Reading a Nanobody Interface on a Bacterial Phosphate-Binding Protein

An arginine set in a helix gives this binding site much of its character: it is large and positively charged, and it offers a binder both its side chain and its backbone. The target is a phosphate-binding protein from Gemmatimonadaceae, and the binder is a nanobody, a single antibody domain that makes its contacts largely through three loops, CDR1 to CDR3. The structures were modelled, and whether an edit strengthened, weakened or preserved binding was likewise judged by computation, not measured.

Target sequence: MHIHSSLLVMARVALCLAVTGCTRAADAHVPAGAVITLAGSTSIQPFAERWAEEYAGGRIIVQSGGSTAGIKAAHDGTADIGMSSRALQPAETAGLVETVVARDGIAVIVHASNPVRALTYAQLRAIYGGTIRNWRQLGGPDAAITVITREDGSGTRDAFEQFVMGASHEITASALVTAYSGGLRKMVSQDPNAIGYVTFSQLNPQVHALAIDGVTPTEPSIASGAYRLQRPFVFLTRGAPQGAAQQFIAYVLSDAGQRIARAEGLAPVTIQ
Starting nanobody: EVQLVESGGGLVQAGGSLRLSCVASGITLGNNFTAWYRQPPGNERDWVATIQGGRTNYADSVKGRFTVSRDNAKNTLYLQMNSLEPEDTATYYCWDVEYDIWGQGTLVTVSS

This is the structural model for those sequences.
Amino acid sequence: MHIHSSLLVMARVALCLAVTGCTRAADAHVPAGAVITLAGSTSIQPFAERWAEEYAGGRIIVQSGGSTAGIKAAHDGTADIGMSSRALQPAETAGLVETVVARDGIAVIVHASNPVRALTYAQLRAIYGGTIRNWRQLGGPDAAITVITREDGSGTRDAFEQFVMGASHEITASALVTAYSGGLRKMVSQDPNAIGYVTFSQLNPQVHALAIDGVTPTEPSIASGAYRLQRPFVFLTRGAPQGAAQQFIAYVLSDAGQRIARAEGLAPVTIQ
Amino acid sequence: EVQLVESGGGLVQAGGSLRLSCVASGITLGNNFTAWYRQPPGNERDWVATIQGGRTNYADSVKGRFTVSRDNAKNTLYLQMNSLEPEDTATYYCWDVEYDIWGQGTLVTVSS
Repeated sequence: MHIHSSLLVMARVALCLAVTGCTRAADAHVPAGAVITLAGSTSIQPFAERWAEEYAGGRIIVQSGGSTAGIKAAHDGTADIGMSSRALQPAETAGLVETVVARDGIAVIVHASNPVRALTYAQLRAIYGGTIRNWRQLGGPDAAITVITREDGSGTRDAFEQFVMGASHEITASALVTAYSGGLRKMVSQDPNAIGYVTFSQLNPQVHALAIDGVTPTEPSIASGAYRLQRPFVFLTRGAPQGAAQQFIAYVLSDAGQRIARAEGLAPVTIQ
Repeated sequence: EVQLVESGGGLVQAGGSLRLSCVASGITLGNNFTAWYRQPPGNERDWVATIQGGRTNYADSVKGRFTVSRDNAKNTLYLQMNSLEPEDTATYYCWDVEYDIWGQGTLVTVSS
């Protein structure tokens, strides 16, 4: 009898606690540890949620807002741990300690039917800059290239821009913008003329990952660094990690946390 | 000191021909992905032709009338333009993707 649903946490549970086979989704389990708030990268968010789900040492609240927002939240102390899916700029680093928790490959994708299978980084830059606008220029079909990118504040977009575009080039204003990686992959899977980029772990058979400068993105090529279009996943703290934040970061870096990273398609930072 | 220099533009009557040259200095064109673009007056820059290694590709508007070629001994890219039309009036640029460098352009005017 669950009359106590309206009577939150009643005496009925006092001795039930000793036996507690009655914990359910409605019976929130608050671990003995502190509550830690993570904020930032939408690319790290699903992995941070996976780590939080498996972590027994406390309650982890994961909030998104993009890497720039996560860096700011760490600076301001509004989150205990900031999350960035890009390297920090020099102006962003003051007062923060960075802990790399995984590495992520960024796959450049086209529709499965597209006969173009490889690009150089210079060609990729020229496509995203709007100088190469037709697949015919690359020996493909006579069709306009549909360039797809992520939204401002996306760590994945920031990493792509830093690596591919550099300081002197911007993504063409004619690019289509989508707010999440799953939408980007779906748009590419439905448009024979599209090009996009996604986290390597989000590849599926409906899209084809390009070789860039002769290197195909694979778990081994990302792990070895041969595939160069990759970025760190970084946890940020004000000063050295302490207390519950330190405990969670230590869990993430443990054998258990790093096996989760590998299972999710990330390159672990500790050899397992 | 790295530059591309176009030449061979000018005024030509419709139906005529011109050969444009793009001389590279400070870089070697070799098998690079290089291209001709054109910018008609008051319009955006448009792709014309690409060469990489021995492979060539053309925009539909010029296919069969224009031929891109490269002479590696002279480090020079060429555009042979035949059967010119008033719509071909533009400033023509060469571009090399590896160095991301453009020439200054050469003006082609096709009179009717």

Residues are numbered sequentially along each chain, not by an antibody scheme. The arginine is the target's Arg136. In the starting model, the binder's Asp60 formed a salt bridge with it, while the binder's Asp46 paired with another target arginine, Arg133. Between these charged points lay a less polar patch, where the binder's Trp95 and Val97 met target residues such as Ala122, Ala126 and Ile132. Each variant below was built on the best design so far and compared with it.

The first edit was D100L, in CDR3. The binder's Asp100 had hydrogen-bonded to the target's His169. Benchmarked against the best design so far, the D100L variant was predicted to bind far worse, so it was dropped. The model gave no trustworthy placement for Leu100, but leucine's side chain cannot hydrogen-bond, which probably left His169 without its partner.

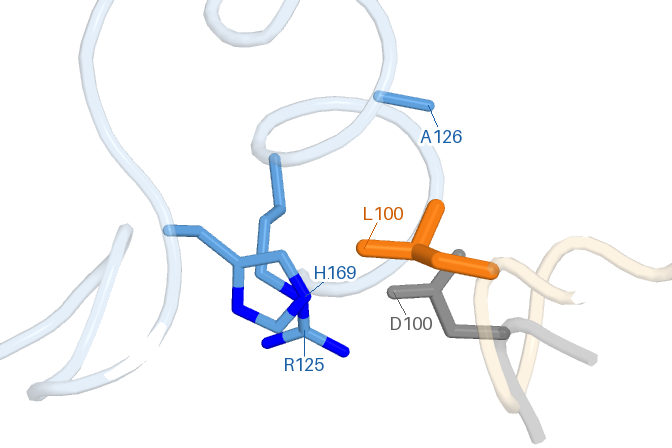
Close-up of D100L, with the old side chain in gray, the new one in orange and the target's Arg125, Ala126 and His169 in blue. Dashes in these pictures mark polar contacts in a single prediction; the text goes by what most predictions agree on, which may be fewer bonds.

The next variant, D100S, put a small polar residue at the same position, again in place of the aspartate that bonded to His169. The model suggested that D100S hindered recognition of the target, and the edit was not kept. Ser100 still hydrogen-bonded to His169, so that bond alone was not enough. The lost negative charge is a likely reason, one that fits leucine's result too.

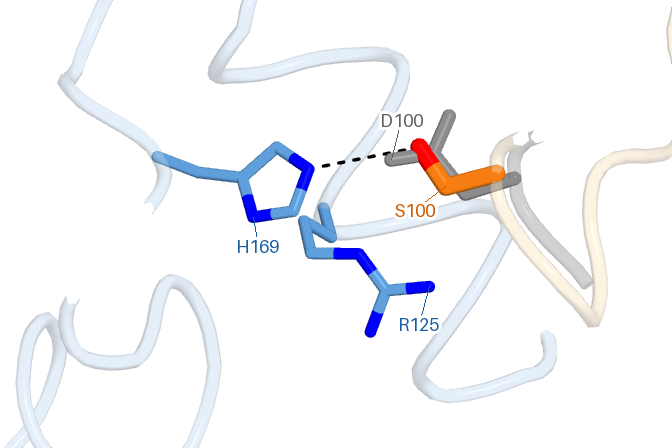
Close-up of D100S beside the target's Arg125 and His169.

T34L changed a CDR1 residue that had made no steady contact with the target. With this edit in place, predicted binding stayed about level with the best design so far, which was left unchanged. Leu34 made no steady contact either, which probably explains the small effect. Around it, the binder's Phe33 now packed on the target's Gln123 and its Glu98 reached Thr120, while Arg45 lost a backbone hydrogen bond to Arg133.

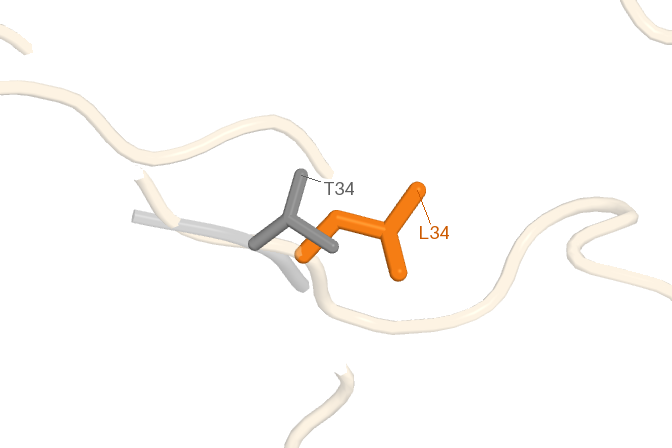
Close-up of T34L, where no target residue lies near enough to be drawn.

N57T was an edit in CDR2. The side chain of the binder's Asn57 had hydrogen-bonded to the backbone of the target's Arg136 and packed against that residue. By its computed effect, N57T was classed as roughly affinity-neutral, and it was not carried forward. Thr57 kept the hydrogen bond but not the packing. Both side chains are small and polar, which may be why they were nearly interchangeable.

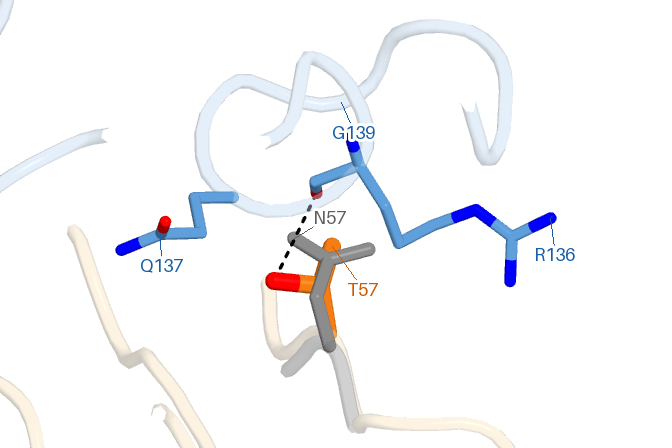
Close-up of N57T near the target's Arg136, Gln137 and Gly139.

V97W returned to CDR3. The binder's Val97 had packed on the target's Ala122 and Gln123, and its backbone had hydrogen-bonded to Arg125. The edit gave a binder predicted to be far looser than the best design so far, and it was rejected. Trp97 could not be placed with confidence. Tryptophan is much larger than valine, so crowding is the likely problem.

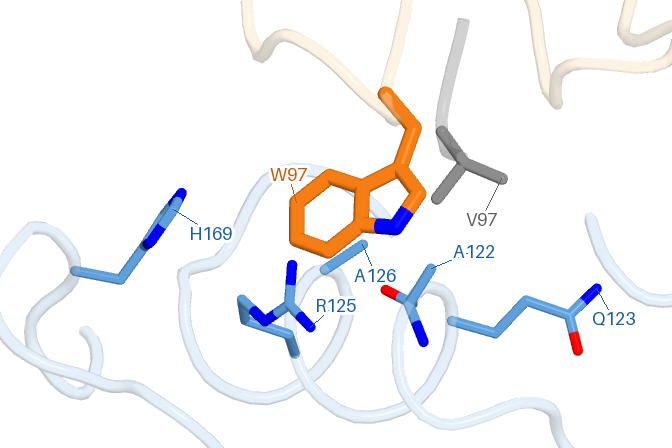
Close-up of V97W among the target's Ala122, Gln123, Arg125, Ala126 and His169.

R55K+N57D combined two CDR2 edits. The binder's Arg55 had made no steady contact, whereas Asn57 had held the backbone of the target's Arg136 and packed on that residue. Benchmarked against the best design so far, the pair was predicted to bind less well, and neither edit was kept. Neither new side chain had a dependable position, so the contacts do not explain the loss or show which edit caused it. An aspartate near Arg136 might have seemed promising, but opposite charge alone brought no predicted benefit here.

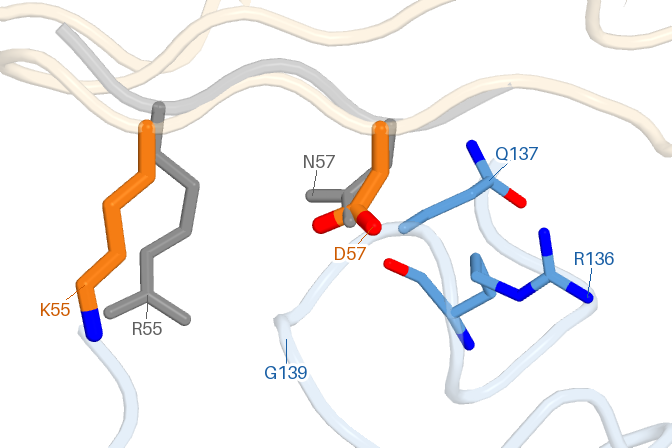
Close-up of R55K and N57D near the target's Arg136, Gln137 and Gly139.

F33L was an edit in CDR1, where the binder's Phe33 had packed on the target's Ile132, Gln137 and Leu138. The model suggested that F33L enhanced recognition of the target, and the variant became the new best design. Leu33 itself made only light contact with Gln123, Gln137 and Leu138, so the contacts at this position do not explain the gain. Elsewhere, the binder's Glu44 formed a salt bridge with Arg133 and its Glu98 hydrogen-bonded to Thr120, while Arg45 lost its backbone bond to Arg133.

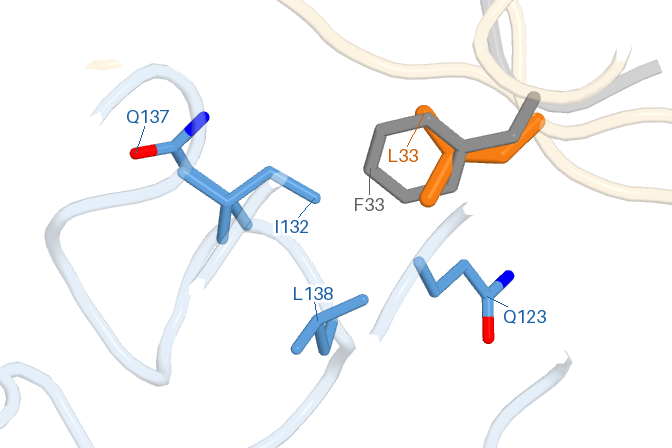
Close-up of F33L beside the target's Gln123, Ile132, Gln137 and Leu138.

W95H+V97F altered two CDR3 neighbors. The binder's Trp95 had packed on the target's Ala126, Thr131 and Ile132, and Val97 on Ala122 and Gln123. With both edits in place, binding was expected to fall far below that of the best design so far, which stood. Neither new residue was confidently placed. Phe97 may have been too bulky, as Trp97 may have been, but the pairing leaves histidine's share unknown.

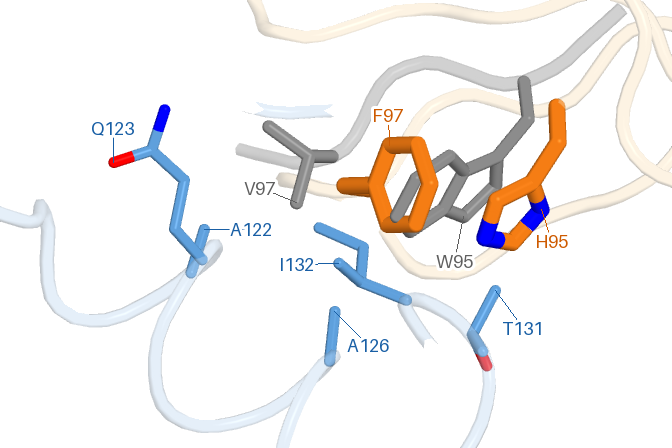
Close-up of W95H and V97F by the target's Ala122, Gln123, Ala126, Thr131 and Ile132.

L33I tested the newly placed leucine, which had lightly touched the target's Gln123, Gln137 and Leu138. It was classed as affinity-reducing by prediction, and Leu33 was retained. Ile33 packed more firmly on Gln123 but lost its touch on the other two residues, and the salt bridge between the binder's Glu44 and Arg133 disappeared. Isoleucine is as nonpolar as leucine and about the same size, so its different shape is the likelier cause.

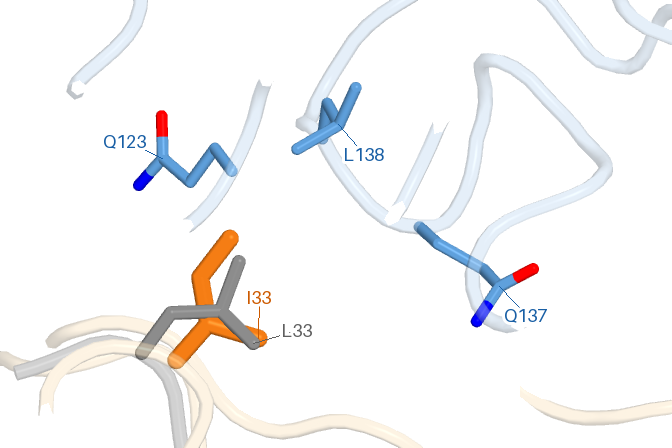
Close-up of L33I near the target's Gln123, Gln137 and Leu138.

W95R replaced the CDR3 tryptophan that had packed on the target's Ala126, Thr131 and Ile132. The resulting binder was predicted to be looser than the best design so far, so the tryptophan stayed. Arg95 hydrogen-bonded to Thr131, and the binder's Glu98 bonded to Gln123. In exchange, Tyr37 no longer packed on Thr131, Val97 came away from Ala122, and the salt bridge from Glu44 to Arg133 was lost. A charged side chain probably suits this largely nonpolar spot poorly.

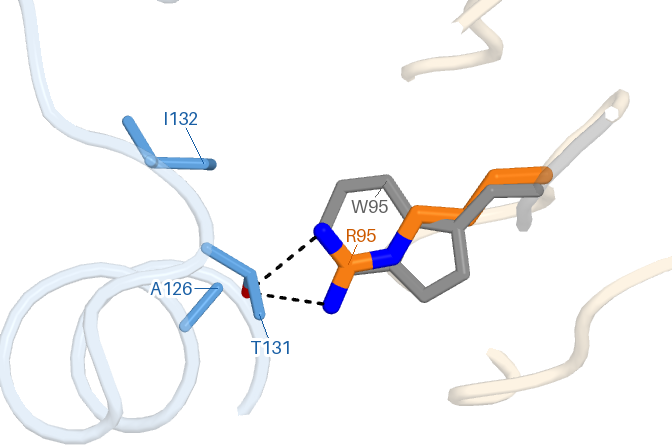
Close-up of W95R against the target's Ala126, Thr131 and Ile132.

R55T+E98T changed CDR2 and CDR3 together. In the best design so far, the side chain of the binder's Arg55 hydrogen-bonded to the backbone of the target's Leu138, and Glu98 both bonded to and packed on Thr120. Against that design, the double variant was predicted to bind less well and was set aside. Thr55 made no steady contact, and Thr98 only grazed Ala122. Losing two polar contacts may account for the drop, though the two edits cannot be separated.

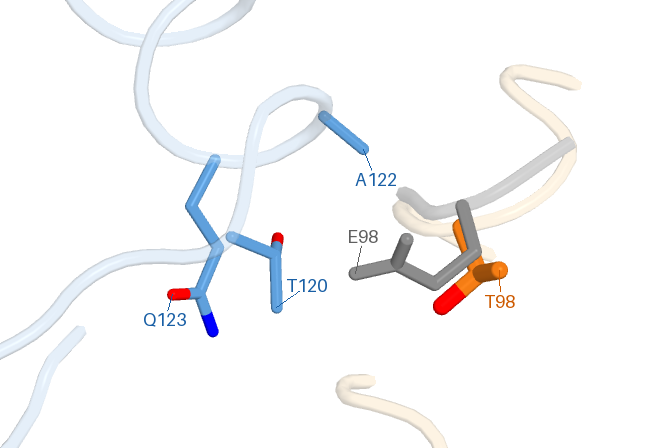
Close-up of E98T near the target's Thr120, Ala122 and Gln123.

T50S+E98A was another pair. The binder's Thr50, in CDR2, had lightly touched the target's Gln137, and Glu98 had kept its contacts with Thr120. The model suggested that the pair strongly hindered recognition of the target, so both original residues remained. Neither replacement had a reliable position. Alanine's side chain cannot hydrogen-bond, a plausible cost at position 98, but the share due to T50S is unknown.

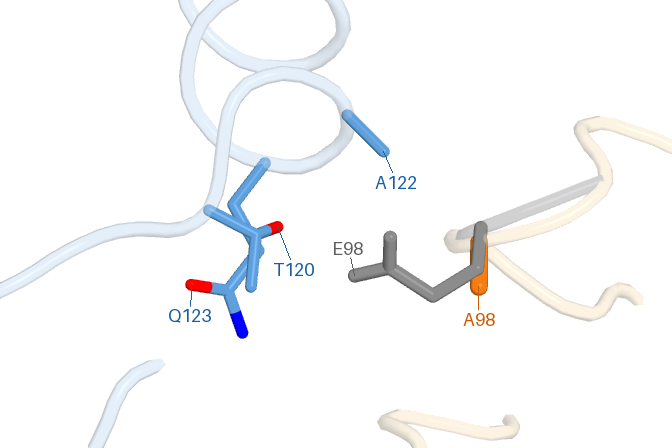
Close-up of E98A near the target's Thr120, Ala122 and Gln123.

V97L was a milder enlargement of the valine that packed on the target's Ala122 and Gln123. With this edit in place, binding was expected to decrease relative to the best design so far, and Val97 was kept. Leu97 packed on the same two residues, and the binder's Asp100 gained a salt bridge with Arg125, but Glu98 lost its contacts with Thr120. Even a little extra bulk may be unwelcome here.

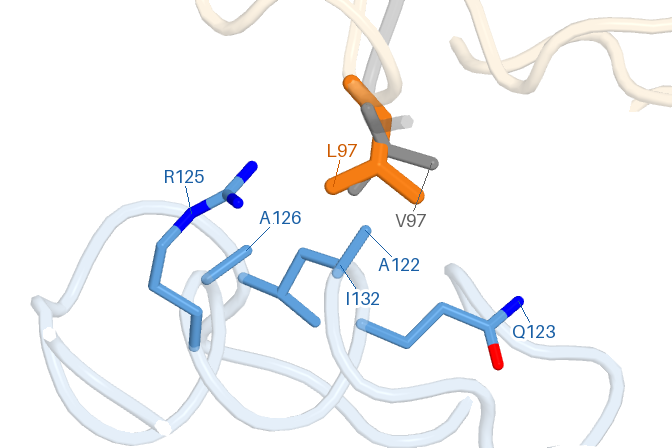
Close-up of V97L among the target's Ala122, Gln123, Arg125, Ala126 and Ile132.

W95L took the tryptophan position again, where the aromatic ring had packed on the target's Ala126, Thr131 and Ile132. By prediction it was classed as about affinity-neutral, and the best design so far did not change. Leu95 only brushed Thr131. The binder's Glu98 bonded to Gln123 and its Asp100 paired with Arg125, while Glu44 lost Arg133 and Val97 lost Ala122. Leucine, unlike arginine, keeps this position nonpolar, which may be why it was tolerated.

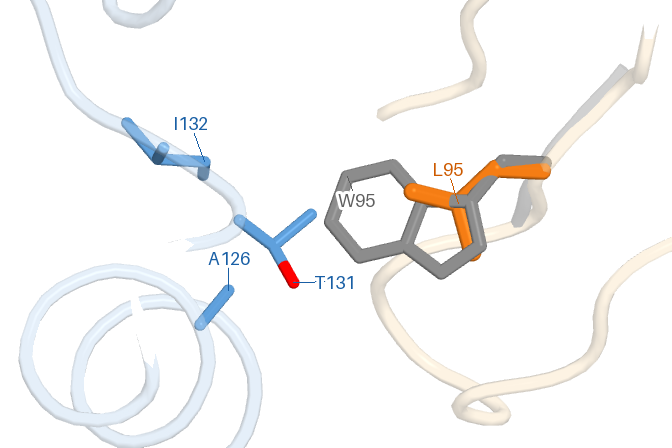
Close-up of W95L against the target's Ala126, Thr131 and Ile132.

A59E placed a negative charge in CDR2, where the binder's Ala59 had lightly touched the target's Arg136. The resulting binder was predicted to be about as tight as the best design so far, and the edit was not adopted. Glu59 also made only light contact with Arg136. With no salt bridge formed, the added charge probably had little to offer.

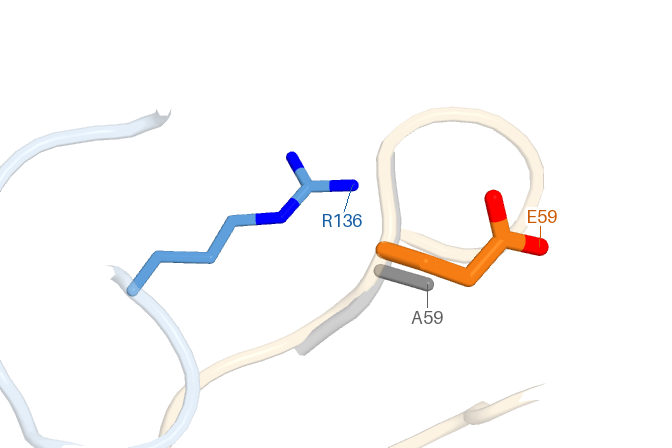
Close-up of A59E beside the target's Arg136.

N57Y brought an aromatic residue to CDR2, where the binder's Asn57 was packing on the target's Arg136. Benchmarked against the best design so far, the N57Y variant was predicted to bind better, and it took over as the best. Tyr57 packed on Arg136, Leu138 and Gly139, and Val97 regained its backbone bond to Arg125. Other contacts were given up: Tyr37 packing on Thr131, the salt bridge from Glu44 to Arg133, and a backbone bond from Tyr58 to Arg136. Tyrosine's larger surface is the likely source of the gain.

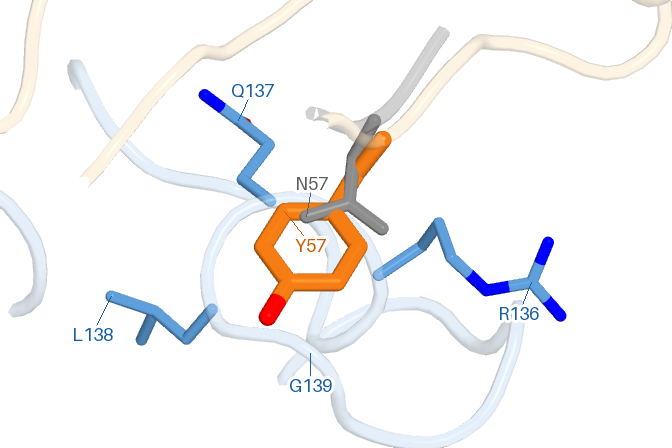
Close-up of N57Y spanning the target's Arg136, Gln137, Leu138 and Gly139.

L33Y+Q52E joined edits in CDR1 and CDR2. The binder's Leu33 was now packing on the target's Gln123, which Gln52 touched only lightly. The model suggested that the pair enhanced recognition of the target, and both edits were carried forward. Tyr33 packed on Ile132 and Gln137, and its side chain hydrogen-bonded to the backbone of Gln137. Glu52 hydrogen-bonded to Gln123. Tyrosine can offer both an aromatic ring and a polar group, which may have helped, but the credit cannot be divided between the two edits.

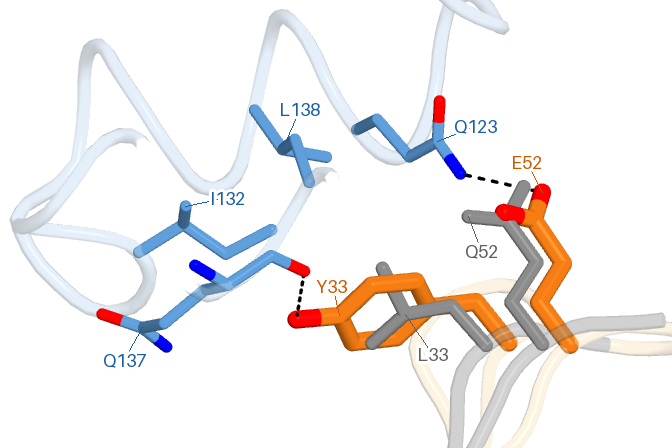
Close-up of L33Y and Q52E near the target's Gln123, Ile132, Gln137 and Leu138.

That last variant was the best design overall, and it was predicted to bind far better than the starting nanobody. It differs from the start at three positions: Tyr33, Glu52 and Tyr57.

Final nanobody: EVQLVESGGGLVQAGGSLRLSCVASGITLGNNYTAWYRQPPGNERDWVATIEGGRTYYADSVKGRFTVSRDNAKNTLYLQMNSLEPEDTATYYCWDVEYDIWGQGTLVTVSS

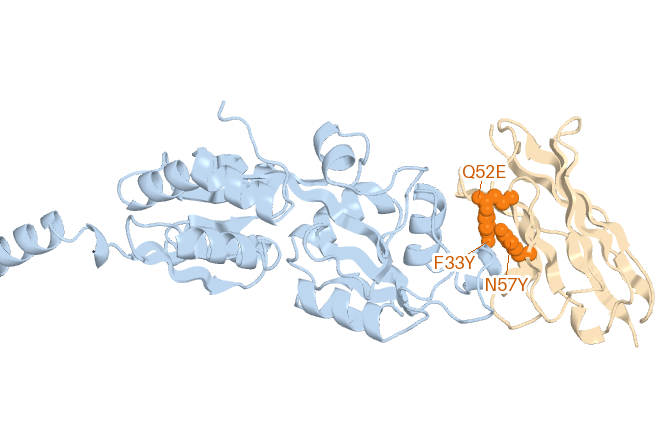
The whole final complex, with the target in pale blue, the binder in pale orange and the side chains that differ from the start shown as orange spheres.

What does this target want from a binder? The predictions favor a tyrosine at position 57, spread over Leu138 and Gly139 beside Arg136. Small polar residues there looked adequate but no better. At position 33, leucine was favored over phenylalanine and isoleucine, and tyrosine did better still, though it arrived together with Glu52. Position 95 calls for a nonpolar side chain facing Ala126, Thr131 and Ile132: tryptophan and leucine scored alike, while arginine was disfavored. Position 97 should stay as small as valine, since every larger residue tried there came with a predicted loss, one of them in a pair. Position 100 favors aspartate, whose charge seems to matter as well as its bond to His169. Glu98 is worth keeping as a precaution, because both variants lacking it were predicted to be weaker, although each carried a second edit. Finally, a negative charge placed near Arg136 is not enough by itself: the predictions favor side chains that make well-defined contacts.